The surface we want to cover is a stretch of β-strands and adjoining loops on a thioesterase domain-containing protein from Pseudomonadota. It mixes hydrophobic and small polar side chains with lysines and arginines.

Here is the target: MSETDIPEGFQLHDRRSGLTEPWQPIYQRAHADGLSLGLRAGTAHVNSRHFVHGGLISALADNAMGLSCAGQLENIGGLVTVSMTLDYLDVARQGQWLEVRAKVLKAGKSLCFASTEIYADDTLCAVARGVFKVVQPR

And here is our starting minibinder, 90 residues long: SEAELKDLRKDVKDILKLFYGSADIADKLLDLAAEYAKNGGDTAEEKFAAFKKKYPEITEPLVLAVLMDYLYGAAGDNTDDDLDAFDAFN

Predicted structure:
Amino acid sequence: MSETDIPEGFQLHDRRSGLTEPWQPIYQRAHADGLSLGLRAGTAHVNSRHFVHGGLISALADNAMGLSCAGQLENIGGLVTVSMTLDYLDVARQGQWLEVRAKVLKAGKSLCFASTEIYADDTLCAVARGVFKVVQPR
Amino acid sequence: SEAELKDLRKDVKDILKLFYGSADIADKLLDLAAEYAKNGGDTAEEKFAAFKKKYPEITEPLVLAVLMDYLYGAAGDNTDDDLDAFDAFN
Repeated sequence: MSETDIPEGFQLHDRRSGLTEPWQPIYQRAHADGLSLGLRAGTAHVNSRHFVHGGLISALADNAMGLSCAGQLENIGGLVTVSMTLDYLDVARQGQWLEVRAKVLKAGKSLCFASTEIYADDTLCAVARGVFKVVQPR
Repeated sequence: SEAELKDLRKDVKDILKLFYGSADIADKLLDLAAEYAKNGGDTAEEKFAAFKKKYPEITEPLVLAVLMDYLYGAAGDNTDDDLDAFDAFN
């Protein structure tokens, strides 16, 4: 792992899941309007052609948007993805820093709406938007 | 519940305003979805299909998703089985 090239303000992301565990270390950085997730692209993150896998980008975009929305709510049982759109604009390559920057557009009692911009180093490589349903506590 | 539908309507309206820049358009779309919830078919799925057929110019997937969610709520569909499956992925 090349930790010496971690952009300022990122810290280890403490949320774990079975899907994302092989992708660790994943980092996070808070903003006023949401959360960034980031990682240094290595062999665990790329497809057979050494581009960062589009499915990984979509999963991180979903997580970053959902976590950002959840961070603006209280007393919820969780969030579920209703719909997400993602446009791939350029490739992300092994060795680059992948940043998934989410911005909350609406955090309501029933629904949340968020967007992301995904960067490989300084290049915008994808954009996403998502709608999430608020699940009430049992 | 009626309180839950009111909360949902507010949130859908706010989202539609972000897409269209107009509270009037958002309210009109919501009123149209509510009308199809009453009169658009026998099941919630048939009602939304009729709505989409009538308004094919509405193509933005996220707009369709929030209008579908509102229409299902207004039609009285309270089944959460699909939501439980989505919780497993989030």

It meets the target through helix 1, helix 4 and loop residues, some in its C-terminal tail. All the structures and binding effects we discuss are computed, not measured. Each round alters the current lead, which at first is this starting design.

## Round 1: E4S

E4S, in helix 1, is strongly disfavored by the calculation. The glutamate only grazes the target's S110, yet with serine the binder cannot be placed reliably. So small a contact does not explain the result.

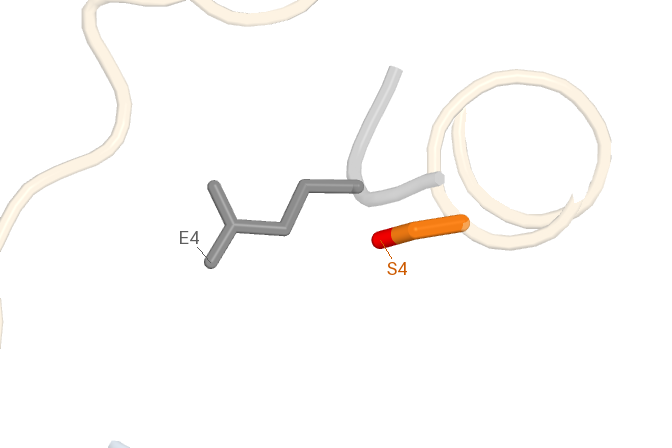
E4S, with no target residue near enough to draw; close-ups show old side chains in gray, new ones in orange and target residues in blue. Only one of the repeated predictions is pictured each time, with dashes for its possible hydrogen bonds; only those that persist from model to model count as bonds in the text.

## Round 2: D80F

D80F, in the tail, is expected to enhance affinity. The aspartate has no lasting partner, whereas phenylalanine rests against the target's V80, V82 and K133. The ring probably helps by covering nonpolar surface. This variant becomes the current lead.

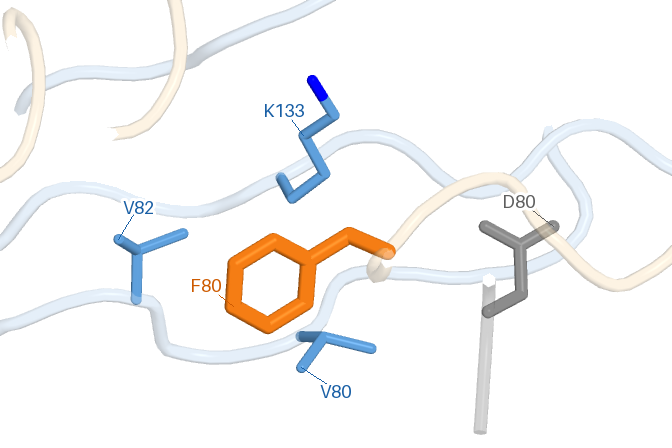
D80F beside target V80, V82 and K133, with the old binder laid onto the new pose.

## Round 3: D14E, L18K, D69S

With D14E, L18K and D69S, the design is far less likely to bind, by the model. Positions 14 and 69 lose their salt bridges to the target's K106 and K133, respectively. K18 keeps the leucine's contact with target F113 and adds a hydrogen bond to the backbone of L105. The lost bridges may outweigh that addition, but we cannot separate the changes.

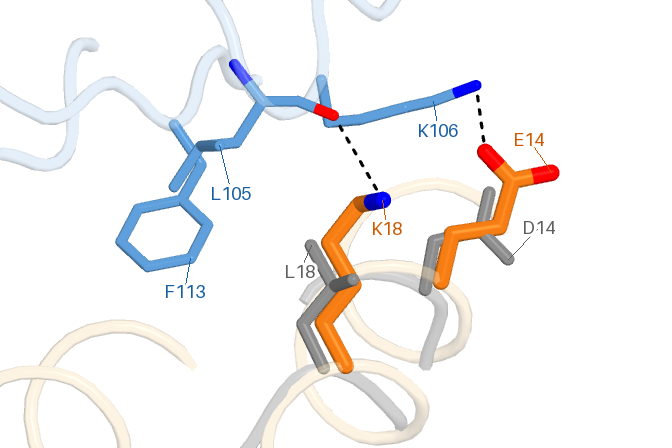
L18K and D14E near target L105, K106 and F113.

## Round 4: D11N

D11N, in helix 1, is expected to reduce affinity sharply. The aspartate forms a salt bridge with the target's K106 and hydrogen bonds with the backbone of K109, S110 and L111. Asparagine is similar in size but neutral, and yields no dependable pose, which suggests that the charge matters.

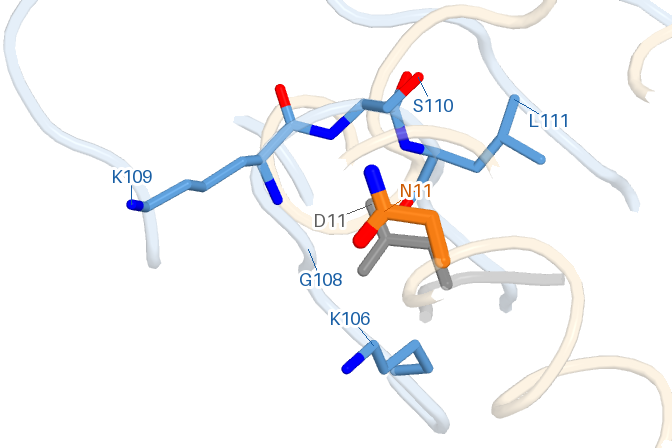
D11N laid onto the earlier pose, with target K106 and G108 through L111.

## Round 5: D69V

The calculation favors D69V, in helix 4. The binder trades a salt bridge with the target's K133 for packing against both V82 and K133. Nonpolar contact seems to be worth more here than the aspartate's charge, and we carry V69 forward.

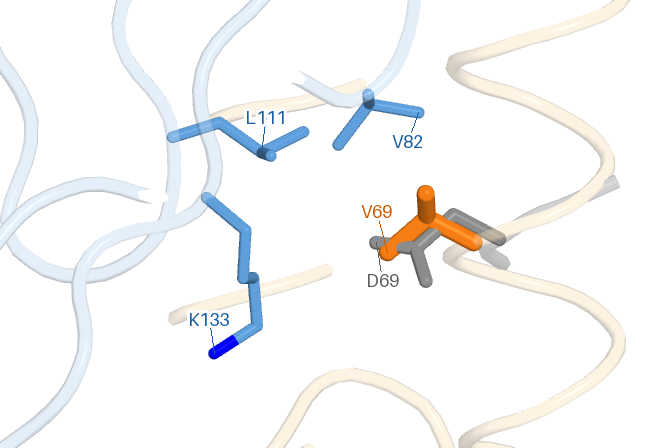
D69V among target V82, L111 and K133.

## Round 6: F19Y, L62E, N90L

Together, F19Y, L62E and N90L make binding less likely, by the model. Position 19 lets go of the target's F113 and R129. E62 gains a salt bridge to R129 but loses the leucine's contacts with target S83 and T85. Position 90, previously free, reaches target T20, A59 and N63. Lost packing on the strands plausibly dominates, though no single change can be blamed.

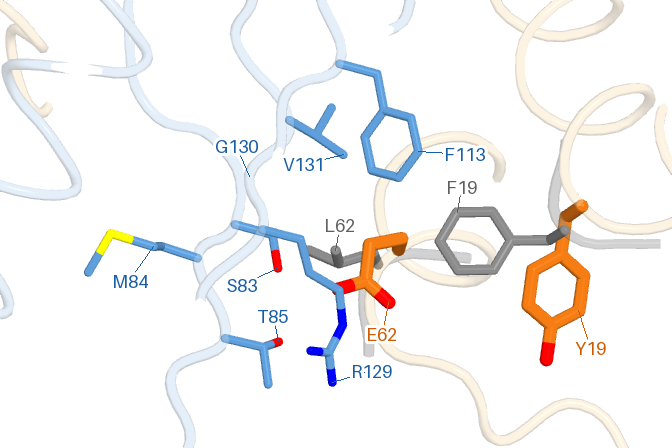
L62E and F19Y, with target residues including S83, T85, F113 and R129.

## Round 7: D11R

D11R is heavily disfavored by the calculation. The aspartate's network of bonds gives way to an uncertain pose. A long, positive side chain presumably suits neither the target's K106 nor the backbone amides of the neighboring loop.

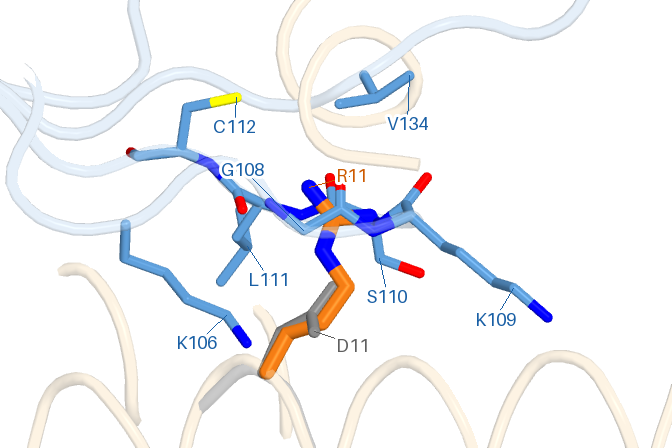
D11R laid onto the earlier pose, near target K106, G108 through C112, and V134.

## Round 8: L83F

L83F leaves the expected affinity about the same. This tail leucine lies against the target's V135, while phenylalanine merely brushes V80 and V135. The binder's A85 picks up a contact with target V80, perhaps compensating. We keep the leucine.

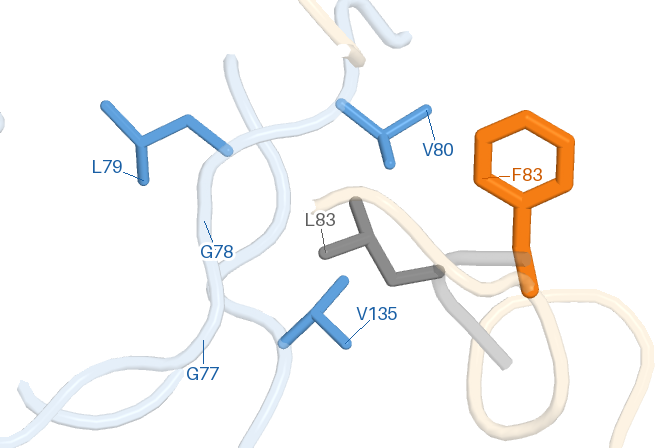
L83F beside target G77 through V80, and V135.

## Round 9: D11W, L62A, L83D

A large drop in affinity is expected from D11W, L62A and L83D. The original residues hold the target's loop around S110, its strands around F113, and V135, respectively, and the variant has no convincing placement. Losing D11 could suffice, judging by the earlier rounds, but both leucines go too.

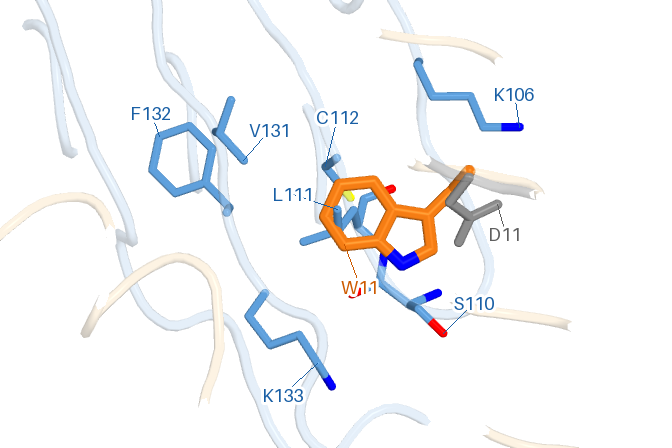
D11W laid onto the earlier pose, with target residues including K106, S110 and L111.

## Round 10: V69E

With V69E, the design is about as likely to bind as before, by the model. Glutamate retains contact with the target's V82, touches L111 and forms a salt bridge with K133. In the tail, T79 gains hydrogen bonds to that lysine while D81 loses its bridge. Valine and glutamate both pack against V82, which may be their advantage over aspartate. The current lead keeps valine.

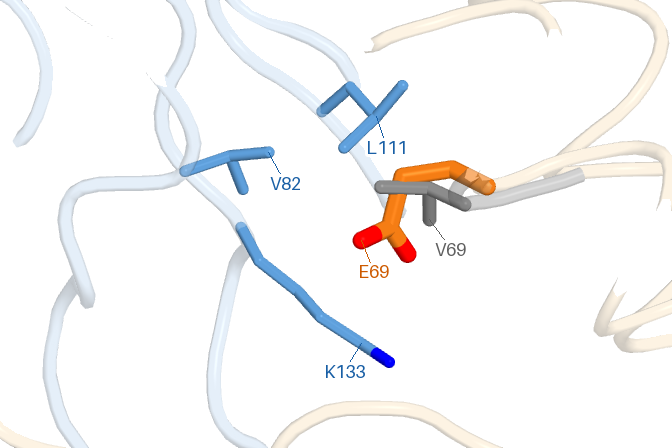
V69E among target V82, L111 and K133.

## Round 11: L62F, V63A, L83F

The calculation strongly disfavors the combination of L62F, V63A and L83F. F62 adds the target's M84 and G130 to the leucine's contacts, but the binder's P61 leaves target T85. Position 63 has no steady contact either way, and F83 only skims target V135. Since L83F alone is neutral, suspicion falls on crowding at 62 or poorer packing within the binder at 63.

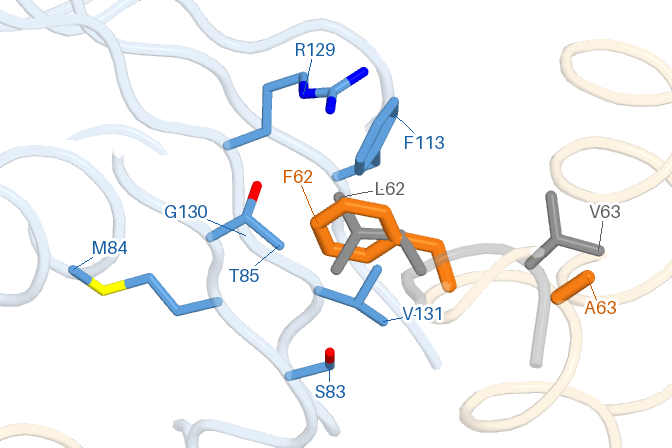
L62F and V63A, with target S83 through T85, F113, and R129 through V131.

## Round 12: K10R, L18M, D87S

K10R, L18M and D87S make the design more likely to bind, by the model. K10 sits near the target's K106, positive beside positive, whereas R10 makes no stable contact. Methionine extends position 18's packing from target F113 to L105 as well. Position 87 stays off the interface, and the binder's F89 gains contact with target G66. Less repulsion and broader packing may both contribute, and all three changes join the current lead.

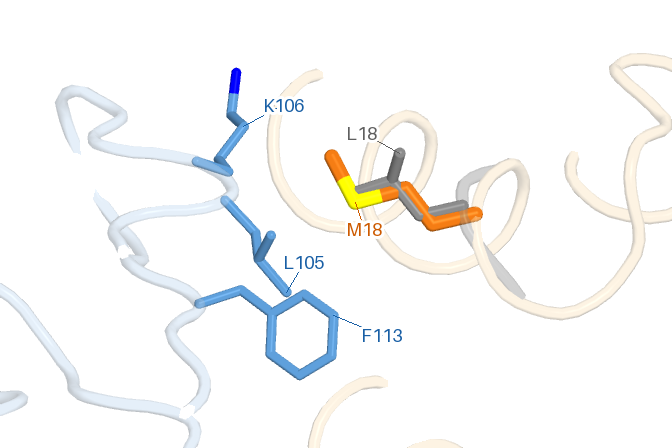
L18M beside target L105, K106 and F113.

## Round 13: D11Y, D14Y, V69E

D11Y, D14Y and V69E are expected to reduce affinity greatly. The tyrosines replace both aspartates that pair with the target's K106, and no trustworthy pose remains. V69E is tolerated by itself, so the helix 1 changes are the likelier cause.

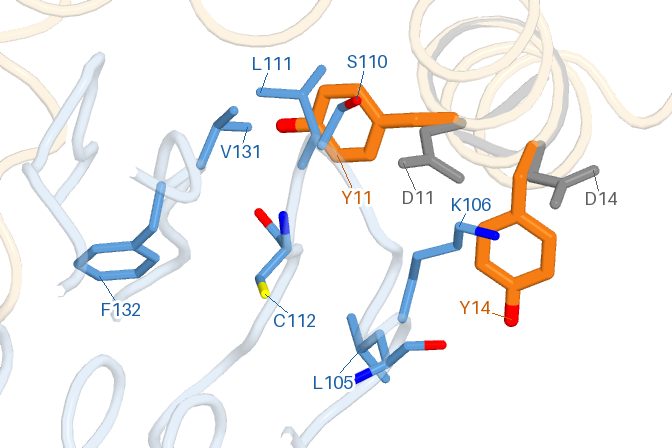
D11Y and D14Y laid onto the earlier pose, with target residues including L105, K106, S110 and L111.

## Round 14: V12Y, A88F, N90H

By the model, binding is much less likely with V12Y, A88F and N90H. The old residues touch the target only lightly, V12 at L111, A88 at L79, and N90 at G77 and G78. The variant's placement is uncertain. Added bulk may be the trouble, but these contacts cannot tell us where.

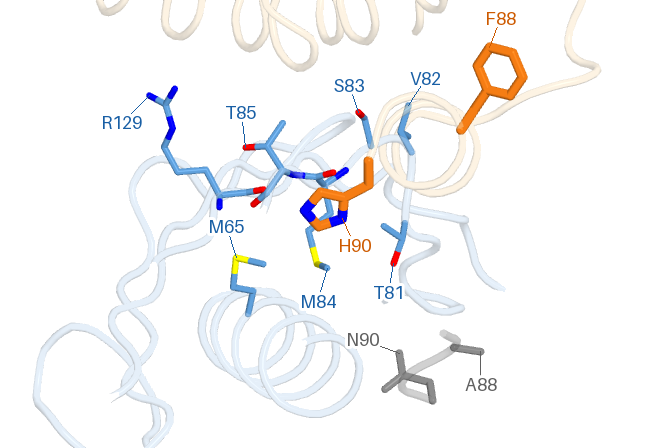
N90H and A88F laid onto the earlier pose, near target M65, T81 through T85, and R129.

## Round 15: F19Q

F19Q, in helix 1, is disfavored by a wide margin in the calculation. The ring lies against the target's F113 and R129, while glutamine offers only a hydrogen bond to R129. The binder's L62 also loses target T85 and V131, so F19 appears to support the surrounding hydrophobic cluster.

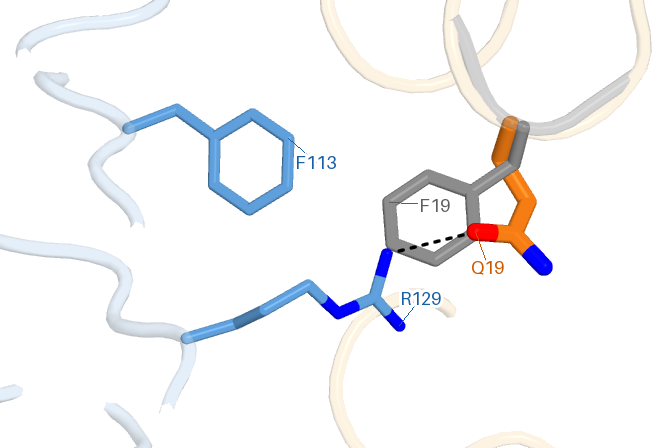
F19Q beside target F113 and R129.

## Round 16: V12A

Enhanced affinity is expected from V12A, in helix 1. Valine and alanine both just graze the target's L111. Elsewhere, the binder's V66 and F89 lose contact with target L111 and N63, respectively. The contacts do not account for the gain, but A12 enters the current lead.

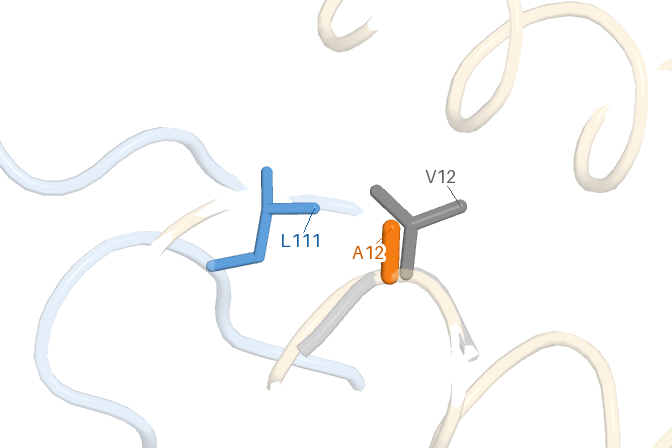
V12A next to target L111.

## Round 17: V66Y

V66Y, in helix 4, makes binding far less likely, by the model. Tyrosine keeps the valine's contact with the target's V131 and reaches F113. Meanwhile, the binder's M18 loses F113, and its E60 loses a salt bridge to target R129. The larger ring seems to displace its neighbors.

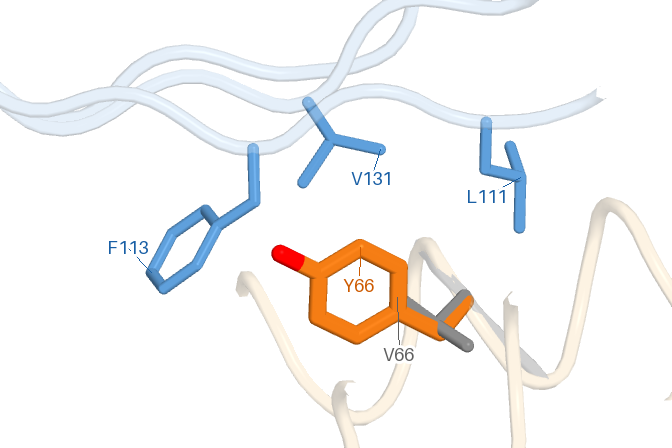
V66Y among target L111, F113 and V131.

## The final design

The best design of the series comes from round 16 and carries K10R, V12A, L18M, D69V, D80F and D87S. The calculation strongly favors it over the start and predicts its interface with confidence.

Its sequence is: SEAELKDLRRDAKDILKMFYGSADIADKLLDLAAEYAKNGGDTAEEKFAAFKKKYPEITEPLVLAVLMVYLYGAAGDNTFDDLDAFSAFN

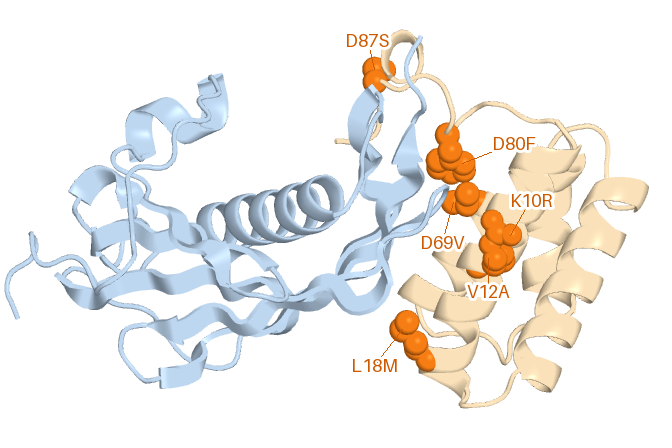
The final complex, with the target in pale blue, the binder in pale orange and side chains that differ from the start as orange spheres.

So what does this target want? The predictions favor an aspartate at binder position 11, engaging the target's K106 and the backbone from K109 to L111, with D14 alongside. They favor a hydrophobic cluster of I15, M18, F19, L62 and V66 over the target's F113 and its neighbors, edged by E60 paired with target R129. Near target V82 and K133, they prefer phenylalanine at binder position 80 and valine or glutamate at 69. At position 12, small alanine is preferred.

They argue against replacing D11, putting serine at 4, exchanging F19 for a polar amide, or forcing a large ring in at 66. Leucine also looks safest at 62, although its replacements appear only alongside other changes.